# A nanobody against the bacterial monooxygenase ydhR

A proline, set where a loop runs into a helix, marks this site on the bacterial monooxygenase ydhR. Glutamates flank it, and a nearby loop offers two glycines, a valine and accessible backbone.

Target sequence: MSVILQFDFELPPEVLGDALTASAQDLAKSITQEPGFIAKIWTENLQTGDAGGLYLFEDEASALKYAEMHSVRAVQMGGVNPRFKIYTVNKTLSGITSGDKFTRILAE

Starting nanobody: QWQLVESGGGLVQAGGSLRLSCTASGRDFIIPLAGWYRQTAGNEREWVAYIFLNGVPIYADSVKGRFTISRDNAKNTVYLQMNSLKPEDTAVYYCAAWFTDKYGRRLGSKRRSWGQGTPVTVSS

Predicted complex (target, then binder):
Amino acid sequence: MSVILQFDFELPPEVLGDALTASAQDLAKSITQEPGFIAKIWTENLQTGDAGGLYLFEDEASALKYAEMHSVRAVQMGGVNPRFKIYTVNKTLSGITSGDKFTRILAE
Amino acid sequence: QWQLVESGGGLVQAGGSLRLSCTASGRDFIIPLAGWYRQTAGNEREWVAYIFLNGVPIYADSVKGRFTISRDNAKNTVYLQMNSLKPEDTAVYYCAAWFTDKYGRRLGSKRRSWGQGTPVTVSS
């Protein structure tokens, strides 16, 4: 069953936004090749330096294996306080709240 | 506790070079990210460069091509090689670093630790 991985860490704000977009192209491409990967929404707070993403994986085992590897990689890339949680989706409630429109922000 | 100590500042003529050093003292830490800021009187600190644990640097546009940041992880030291110096590079240069344990968890209550600053004056 597909799961959501919420993965977060901290970076200086100066390396987020446009700087991260410029430096992380190859990383983004490599993530699409991870076993069980379906999708990622990249998230950042340019005021605090909090960064990370919401991932969709095919199953919990794939999400966990990625999260354990990325916790090490994130520190090697300068991230601080890597942390993650794995969730199943309440499909009934998400349907009521139009959860399928979550990606609309990408078209804005 | 950890301390960051800068050195290498001074007076240099325009077109000259200086090499700044920043050494972290203490133990039981990793520095996943370290770098340099600079500050002129009456202004906020301006970011200059960062270097990640894996050695990848990133620079502010104003210093690209003239400054090179590097690190020696065995000595817990970060260097800033400043070439082709201009009078507008005159500032107090501050080392900044993040400190973590081996699992990446932040040590201390603040995200960054700062050194005391080392003044650099570039005369025309």

The structures and effects on binding described here are a prediction model's presumably reasonable guesses, and none has been measured. Residues are numbered sequentially along each chain, without an antibody numbering scheme.

At the start, the binder's Leu33, Tyr50 and Trp98 surround that proline, target Pro12. Among the nanobody's binding loops, CDR2 meets target residues 76 to 78, while CDR3 reaches target Glu10, Val80 and Asn81. All changes are in the binder, and each variant is compared with the template, the best design so far.

## Contacts with target Pro12, Gln76 and Asn81

What happens when Tyr50Phe in CDR2 is paired with Gly104Asp in CDR3? Predicted affinity falls. In the template, Tyr50 rests against target Pro12 and Val15, and Gly104 makes a backbone-to-backbone hydrogen bond with target Asn81. The variant removes a hydroxyl and adds a charged side chain, but it cannot be placed reliably on the target, and neither change can be singled out.

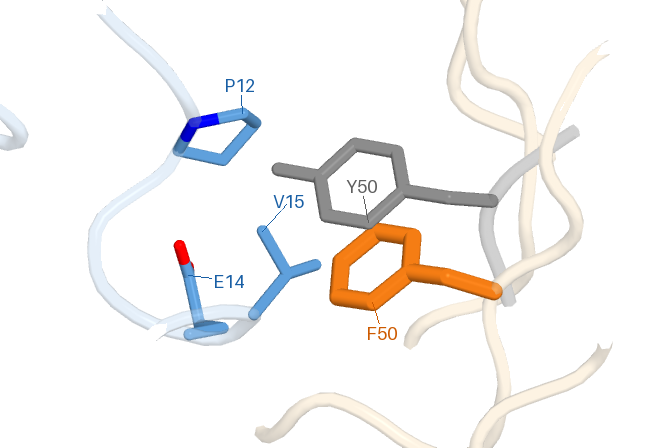
Tyr50Phe, with the old side chain in gray, the new one in orange, and target Pro12, Glu14 and Val15 in blue. In every panel, a dashed line is a polar contact in that particular model; the text follows the consensus of the predictions, so the two can differ.

How does Leu53His in CDR2 fare alongside Gly104Phe? The pair comes out behind in the prediction. A leucine lying against target Gln76 becomes more polar, and the glycine gains a bulky ring. Again no dependable structure emerges to show which matters.

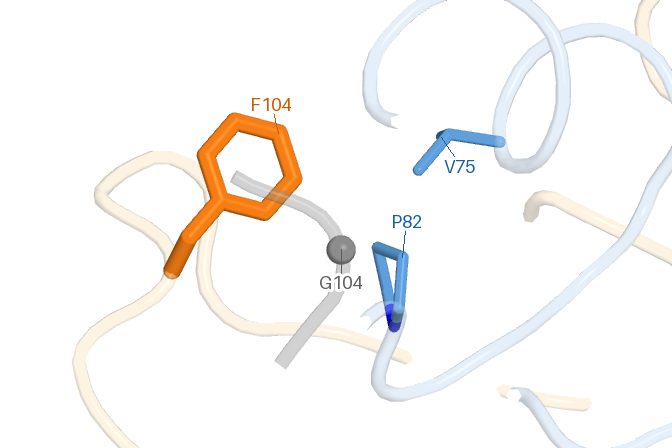
Gly104Phe, laid onto the template's pose, with target Val75 and Pro82.

What does Gly104Trp do alone? It is predicted to be harmful. The binder's placement is uncertain, so its new contacts are unknown, but a change at 104 is enough to set it back. Glycine may allow a close approach to target Asn81 that tryptophan prevents.

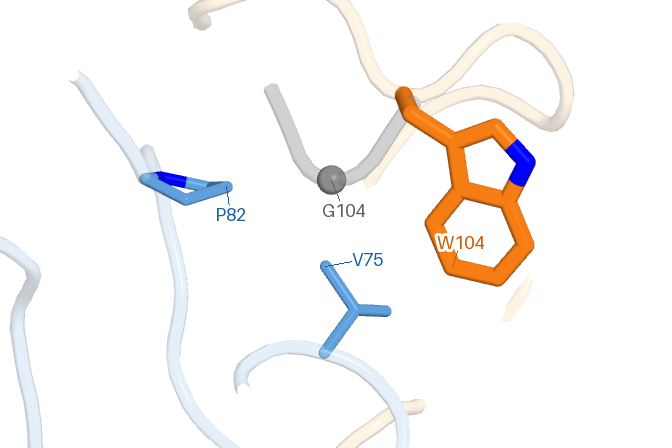
Gly104Trp, laid onto the template's pose, with target Val75 and Pro82.

## The nonpolar surface at target Val80, Met77 and Pro12

What follows from Thr100Val in CDR3? Predicted affinity rises, and the variant becomes the template. Both residues touch target Val80, but valine has a methyl in place of threonine's hydroxyl, which probably suits that nonpolar neighbor better. Binder Arg106 also gains contact with Val80, while binder Arg111 loses its packing against target Glu10 and its salt bridge to target Asp50.

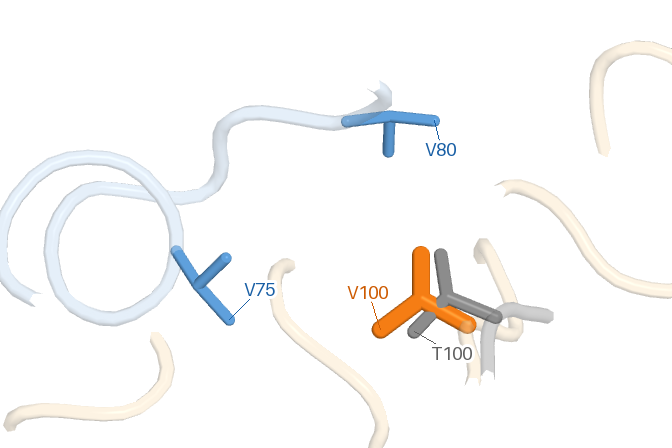
Thr100Val with target Val75 and Val80.

What about Phe52Ala in CDR2? This variant comes out far ahead in the prediction and is the new template. Alanine still touches target Met77, as the ring did, although binder Leu53 loses contact with target Val75. No new contact explains the gain. Possibly the ring crowds this part of the target, and a methyl lets CDR2 settle more easily.

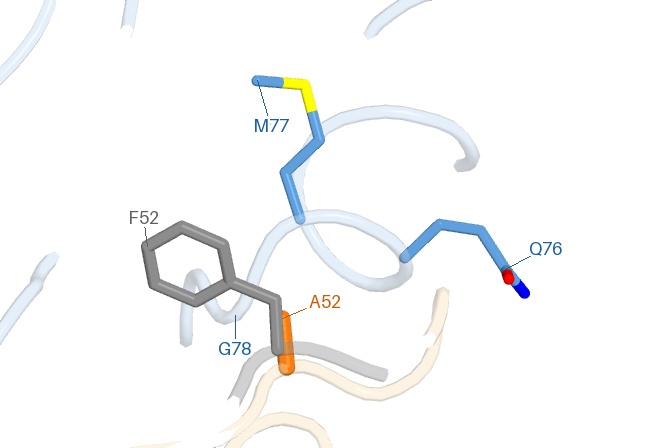
Phe52Ala with target Gln76, Met77 and Gly78.

How do Trp98Ala and Arg112Phe, both in CDR3, work together? The predicted effect is positive, and both are carried forward. Trp98 covered target Pro12 and Val80, whereas alanine only grazes Val80. Arg112 had no stable partner in the template, and phenylalanine now lies against Pro12. Aromatic rings pack well on proline, so one ring may be taking over from another, though the two changes cannot be credited separately.

Nearby, the hydrogen bond to target Glu14 passes from binder Tyr37 to Tyr50, and binder Arg111 bonds to the backbone of target Leu11. Target Val80 gains contact with binder Pro32 and loses it with Arg106.

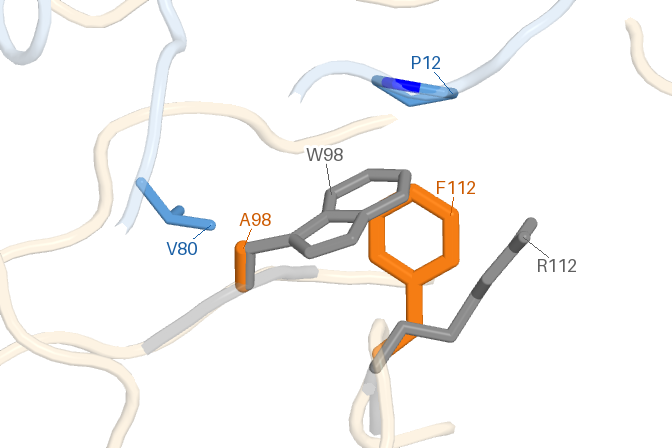
Trp98Ala and Arg112Phe with target Pro12 and Val80.

## The target backbone at Asn81, Leu11 and Gln76

What is the effect of Gly104Lys? Predicted affinity falls sharply. Lysine finds no lasting partner, and the backbone bond to target Asn81 disappears. Binder Arg106 loses its own bond to Asn81 and its salt bridge to target Glu10, while binder Arg111 lets go of target Leu11. One added side chain seems to unsettle much of CDR3.

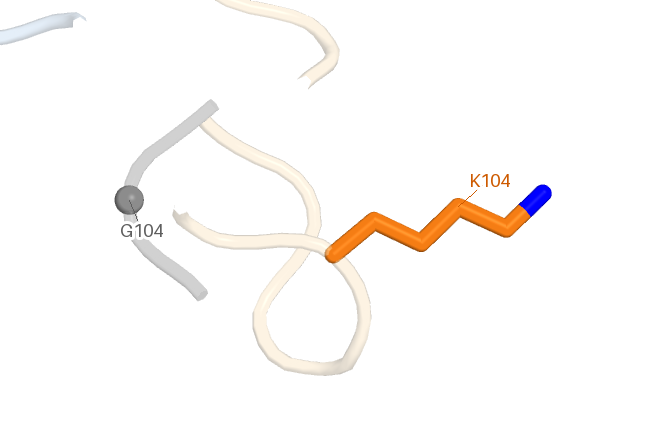
Gly104Lys, with the template binder laid onto the variant's pose.

How does Arg111Phe in CDR3 compare? It is predicted to be harmless but brings no gain, so the template stays. Arginine bonds to the backbone of target Leu11 and touches Pro12, while phenylalanine spreads over target Glu10, Leu11, Pro12 and Val80. Binder Arg106 also replaces Pro32 against Val80. The broader packing may roughly repay the lost hydrogen bond.

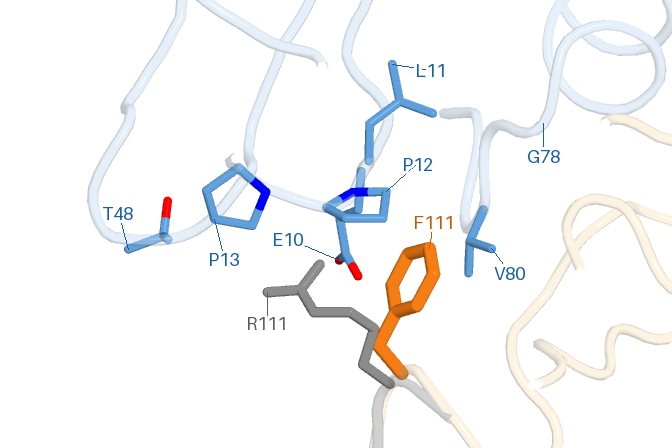
Arg111Phe among target residues including Glu10, Leu11, Pro12 and Val80.

What comes of Asn54Ser in CDR2? Predicted affinity holds about level, and the change is not kept. The backbone-to-backbone bond with target Gln76 survives, and serine trades asparagine's packing on that residue for another hydrogen bond to its backbone. Either small polar side chain appears to serve.

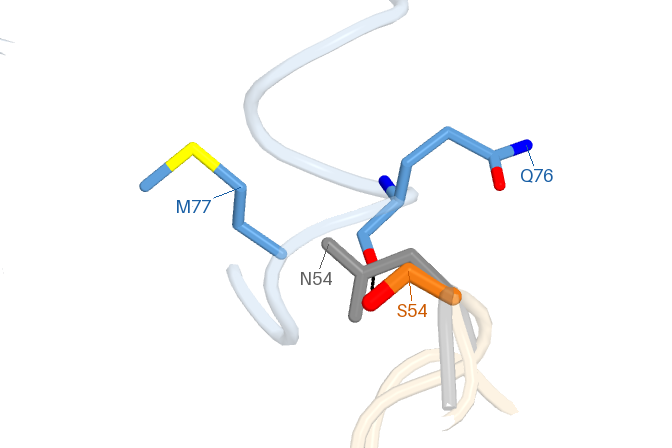
Asn54Ser with target Gln76 and Met77.

## CDR1 and CDR3 along the target's loops

Where does Leu33Tyr in CDR1, combined with Arg105Asn in CDR3, leave the design? It comes out behind in the prediction. Tyrosine touches target Pro12 and Gly78 as leucine did, and position 105 only brushes target Asn81 either way. Binder Arg111 slides from target Pro12 to Pro13, while binder Tyr50 and Arg106 gain packing on target Glu14 and Val80, respectively. These contacts do not explain the decline.

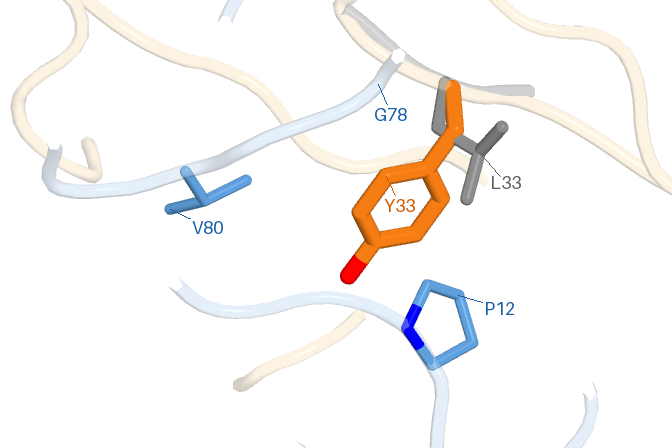
Leu33Tyr with target Pro12, Gly78 and Val80.

What does Arg106Lys in CDR3 do? The predicted effect is neutral, and arginine stays. Lysine keeps the backbone hydrogen bond to target Asn81, gives up the salt bridge to target Glu10 and leans on target Val80. That salt bridge therefore looks replaceable.

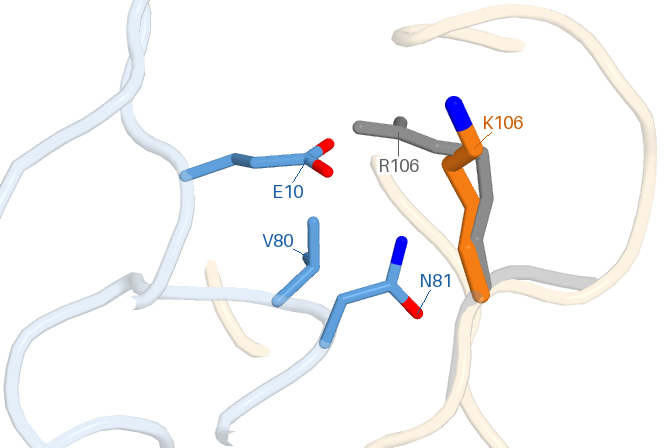
Arg106Lys with target Glu10, Val80 and Asn81.

How does the design respond to Gly104Ser? The predicted effect is strongly negative. Binder positions 104 and 106 both lose their bonds to target Asn81, Arg106 parts from target Glu10, and Arg111 leaves target Pro12. Binder Leu107 takes up contact with target Val80 and Asn81, including a backbone hydrogen bond, without making up the loss. Since even serine is costly, the loop may need a backbone shape that only glycine adopts easily.

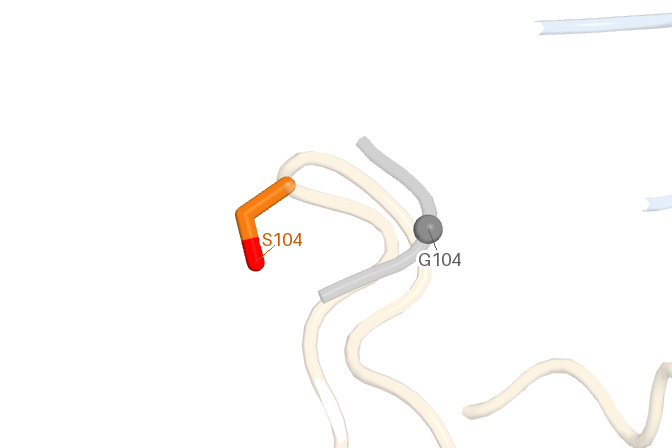
Gly104Ser, with the template binder laid onto the variant's pose.

And Tyr103Phe with Gly104Ala, side by side in CDR3? This variant comes out far behind in the prediction. Tyr103's faint contact with target Pro82 and Gly104's bond to target Asn81 both vanish as the binder shifts position. Binder Arg106 loses target Glu10 and Asn81, and binder Tyr50 loses its bond to target Glu14. The other variants at 104 make alanine the likelier cause, though it is not tested alone.

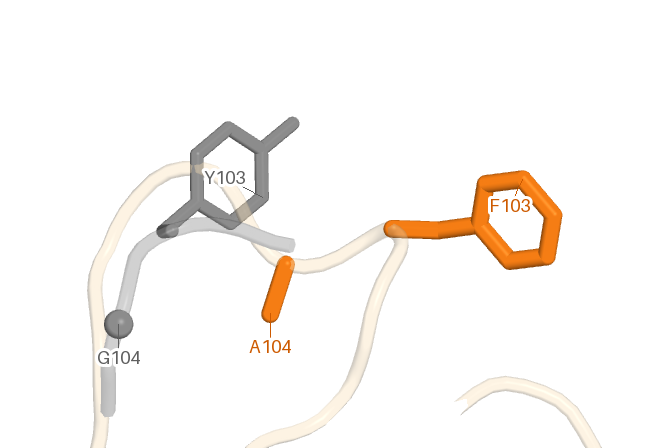
Gly104Ala and Tyr103Phe, with the template binder laid onto the variant's pose.

What happens with Leu33Ile? Predicted affinity is essentially unchanged, so the template keeps leucine. Both isomers sit against target Pro12 and Gly78, and they presumably offer a similar nonpolar surface. Added packing by binder Tyr50 on target Glu14 and binder Arg106 on target Val80 brings no clear benefit.

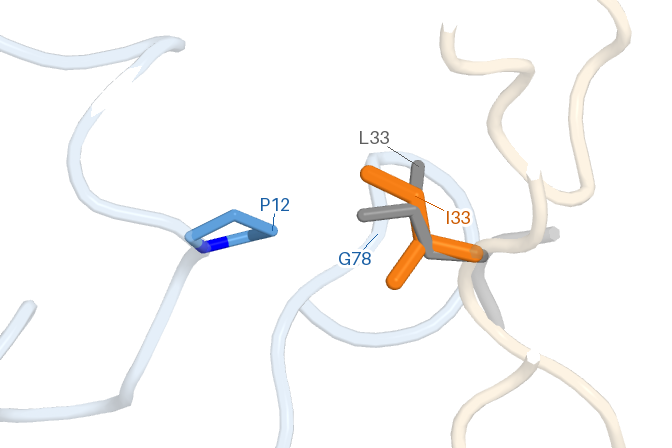
Leu33Ile with target Pro12 and Gly78.

## The stretch from target Val75 to Pro82

How does Pro32Asn in CDR1 fare with Tyr103His? The combination is predicted to be harmful. Asparagine keeps proline's contacts with target Gly78 and Val80, loses Val75 and bonds to the backbone of Gly79. Histidine only skims target Val75 and Pro82. Binder Tyr37 regains its bond to target Glu14, while binder Arg111 loses its bond to target Leu11. Proline's rigidity may be missed, but either change could be responsible.

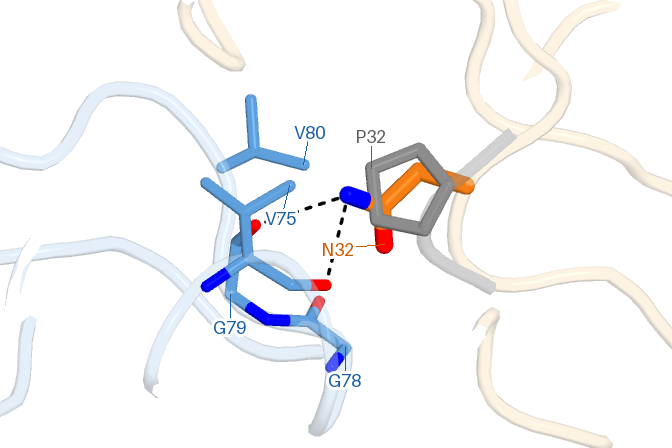
Pro32Asn with target Val75, Gly78, Gly79 and Val80.

What follows from Ala52His? Predicted affinity falls. Histidine keeps alanine's contact with target Met77, bonds to its backbone and reaches target Gly78. However, binder Leu53 loses its backbone bond to target Gln76, and binder Pro32 leaves target Val80. As with phenylalanine, a ring here seems to cost more in fit than it returns in contact.

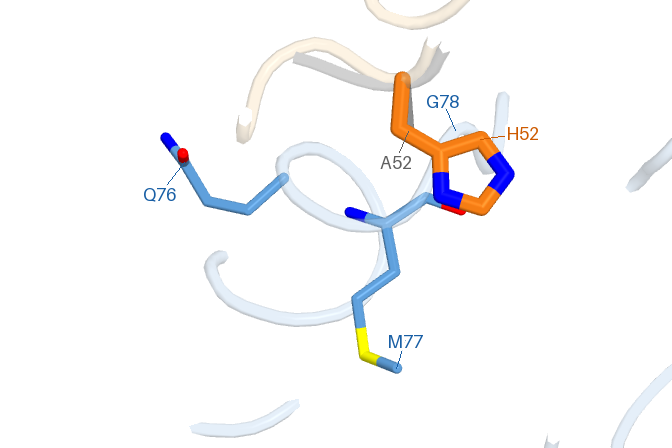
Ala52His with target Gln76, Met77 and Gly78.

What is the effect of Tyr103Glu? The variant comes out level in the prediction and is not adopted. Glutamate, like tyrosine, scarcely reaches target Pro82. Such different side chains probably perform alike because this position lies at the edge of the interface.

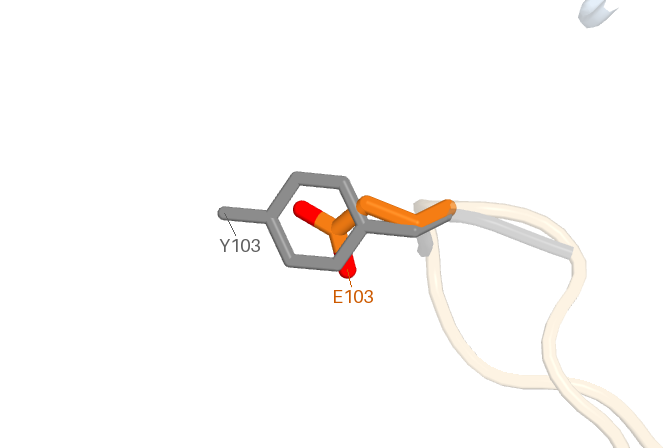
Tyr103Glu in the binder's CDR3.

## The whole interface

The best design overall carries Phe52Ala, Trp98Ala, Thr100Val and Arg112Phe, and it comes out far ahead of the start in the prediction, with a confidently modelled interface.

Its sequence: QWQLVESGGGLVQAGGSLRLSCTASGRDFIIPLAGWYRQTAGNEREWVAYIALNGVPIYADSVKGRFTISRDNAKNTVYLQMNSLKPEDTAVYYCAAAFVDKYGRRLGSKRFSWGQGTPVTVSS

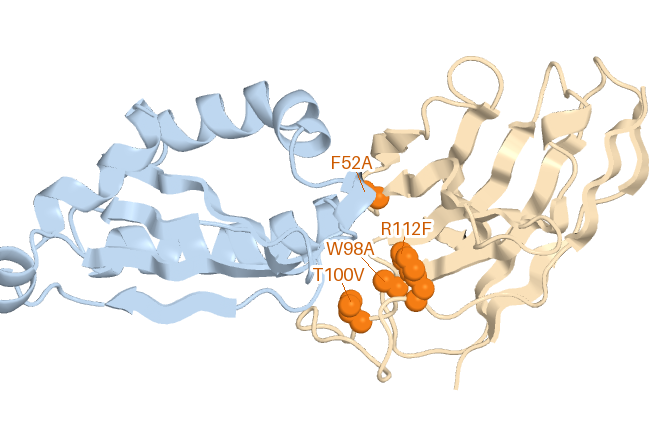
The whole final complex, with the target in pale blue, the binder in pale orange and the side chains that differ from the start as orange spheres.

The predictions favor a binder that pairs its backbone with the target's. In CDR3 that means glycine at 104 and arginine or lysine at 106, both positions bonding to target Asn81. In CDR2 it means a small alanine at 52 against target Met77, with Leu53 and asparagine or serine at 54 bonding to target Gln76.

Around those bonds, they favor largely nonpolar packing. Valine at 100 and Pro32 meet target Val80. Tyr50, leucine or isoleucine at 33, and phenylalanine at 112 (tested only with alanine at 98) surround target Pro12, and Tyr50 also bonds to target Glu14. Binder positions 103 and 111 accept quite different side chains.

The predictions argue against replacing Gly104 and against a ring at 52, even one that adds contacts. With less certainty, since each came with another change, they also disfavor asparagine at 32 and tyrosine at 33.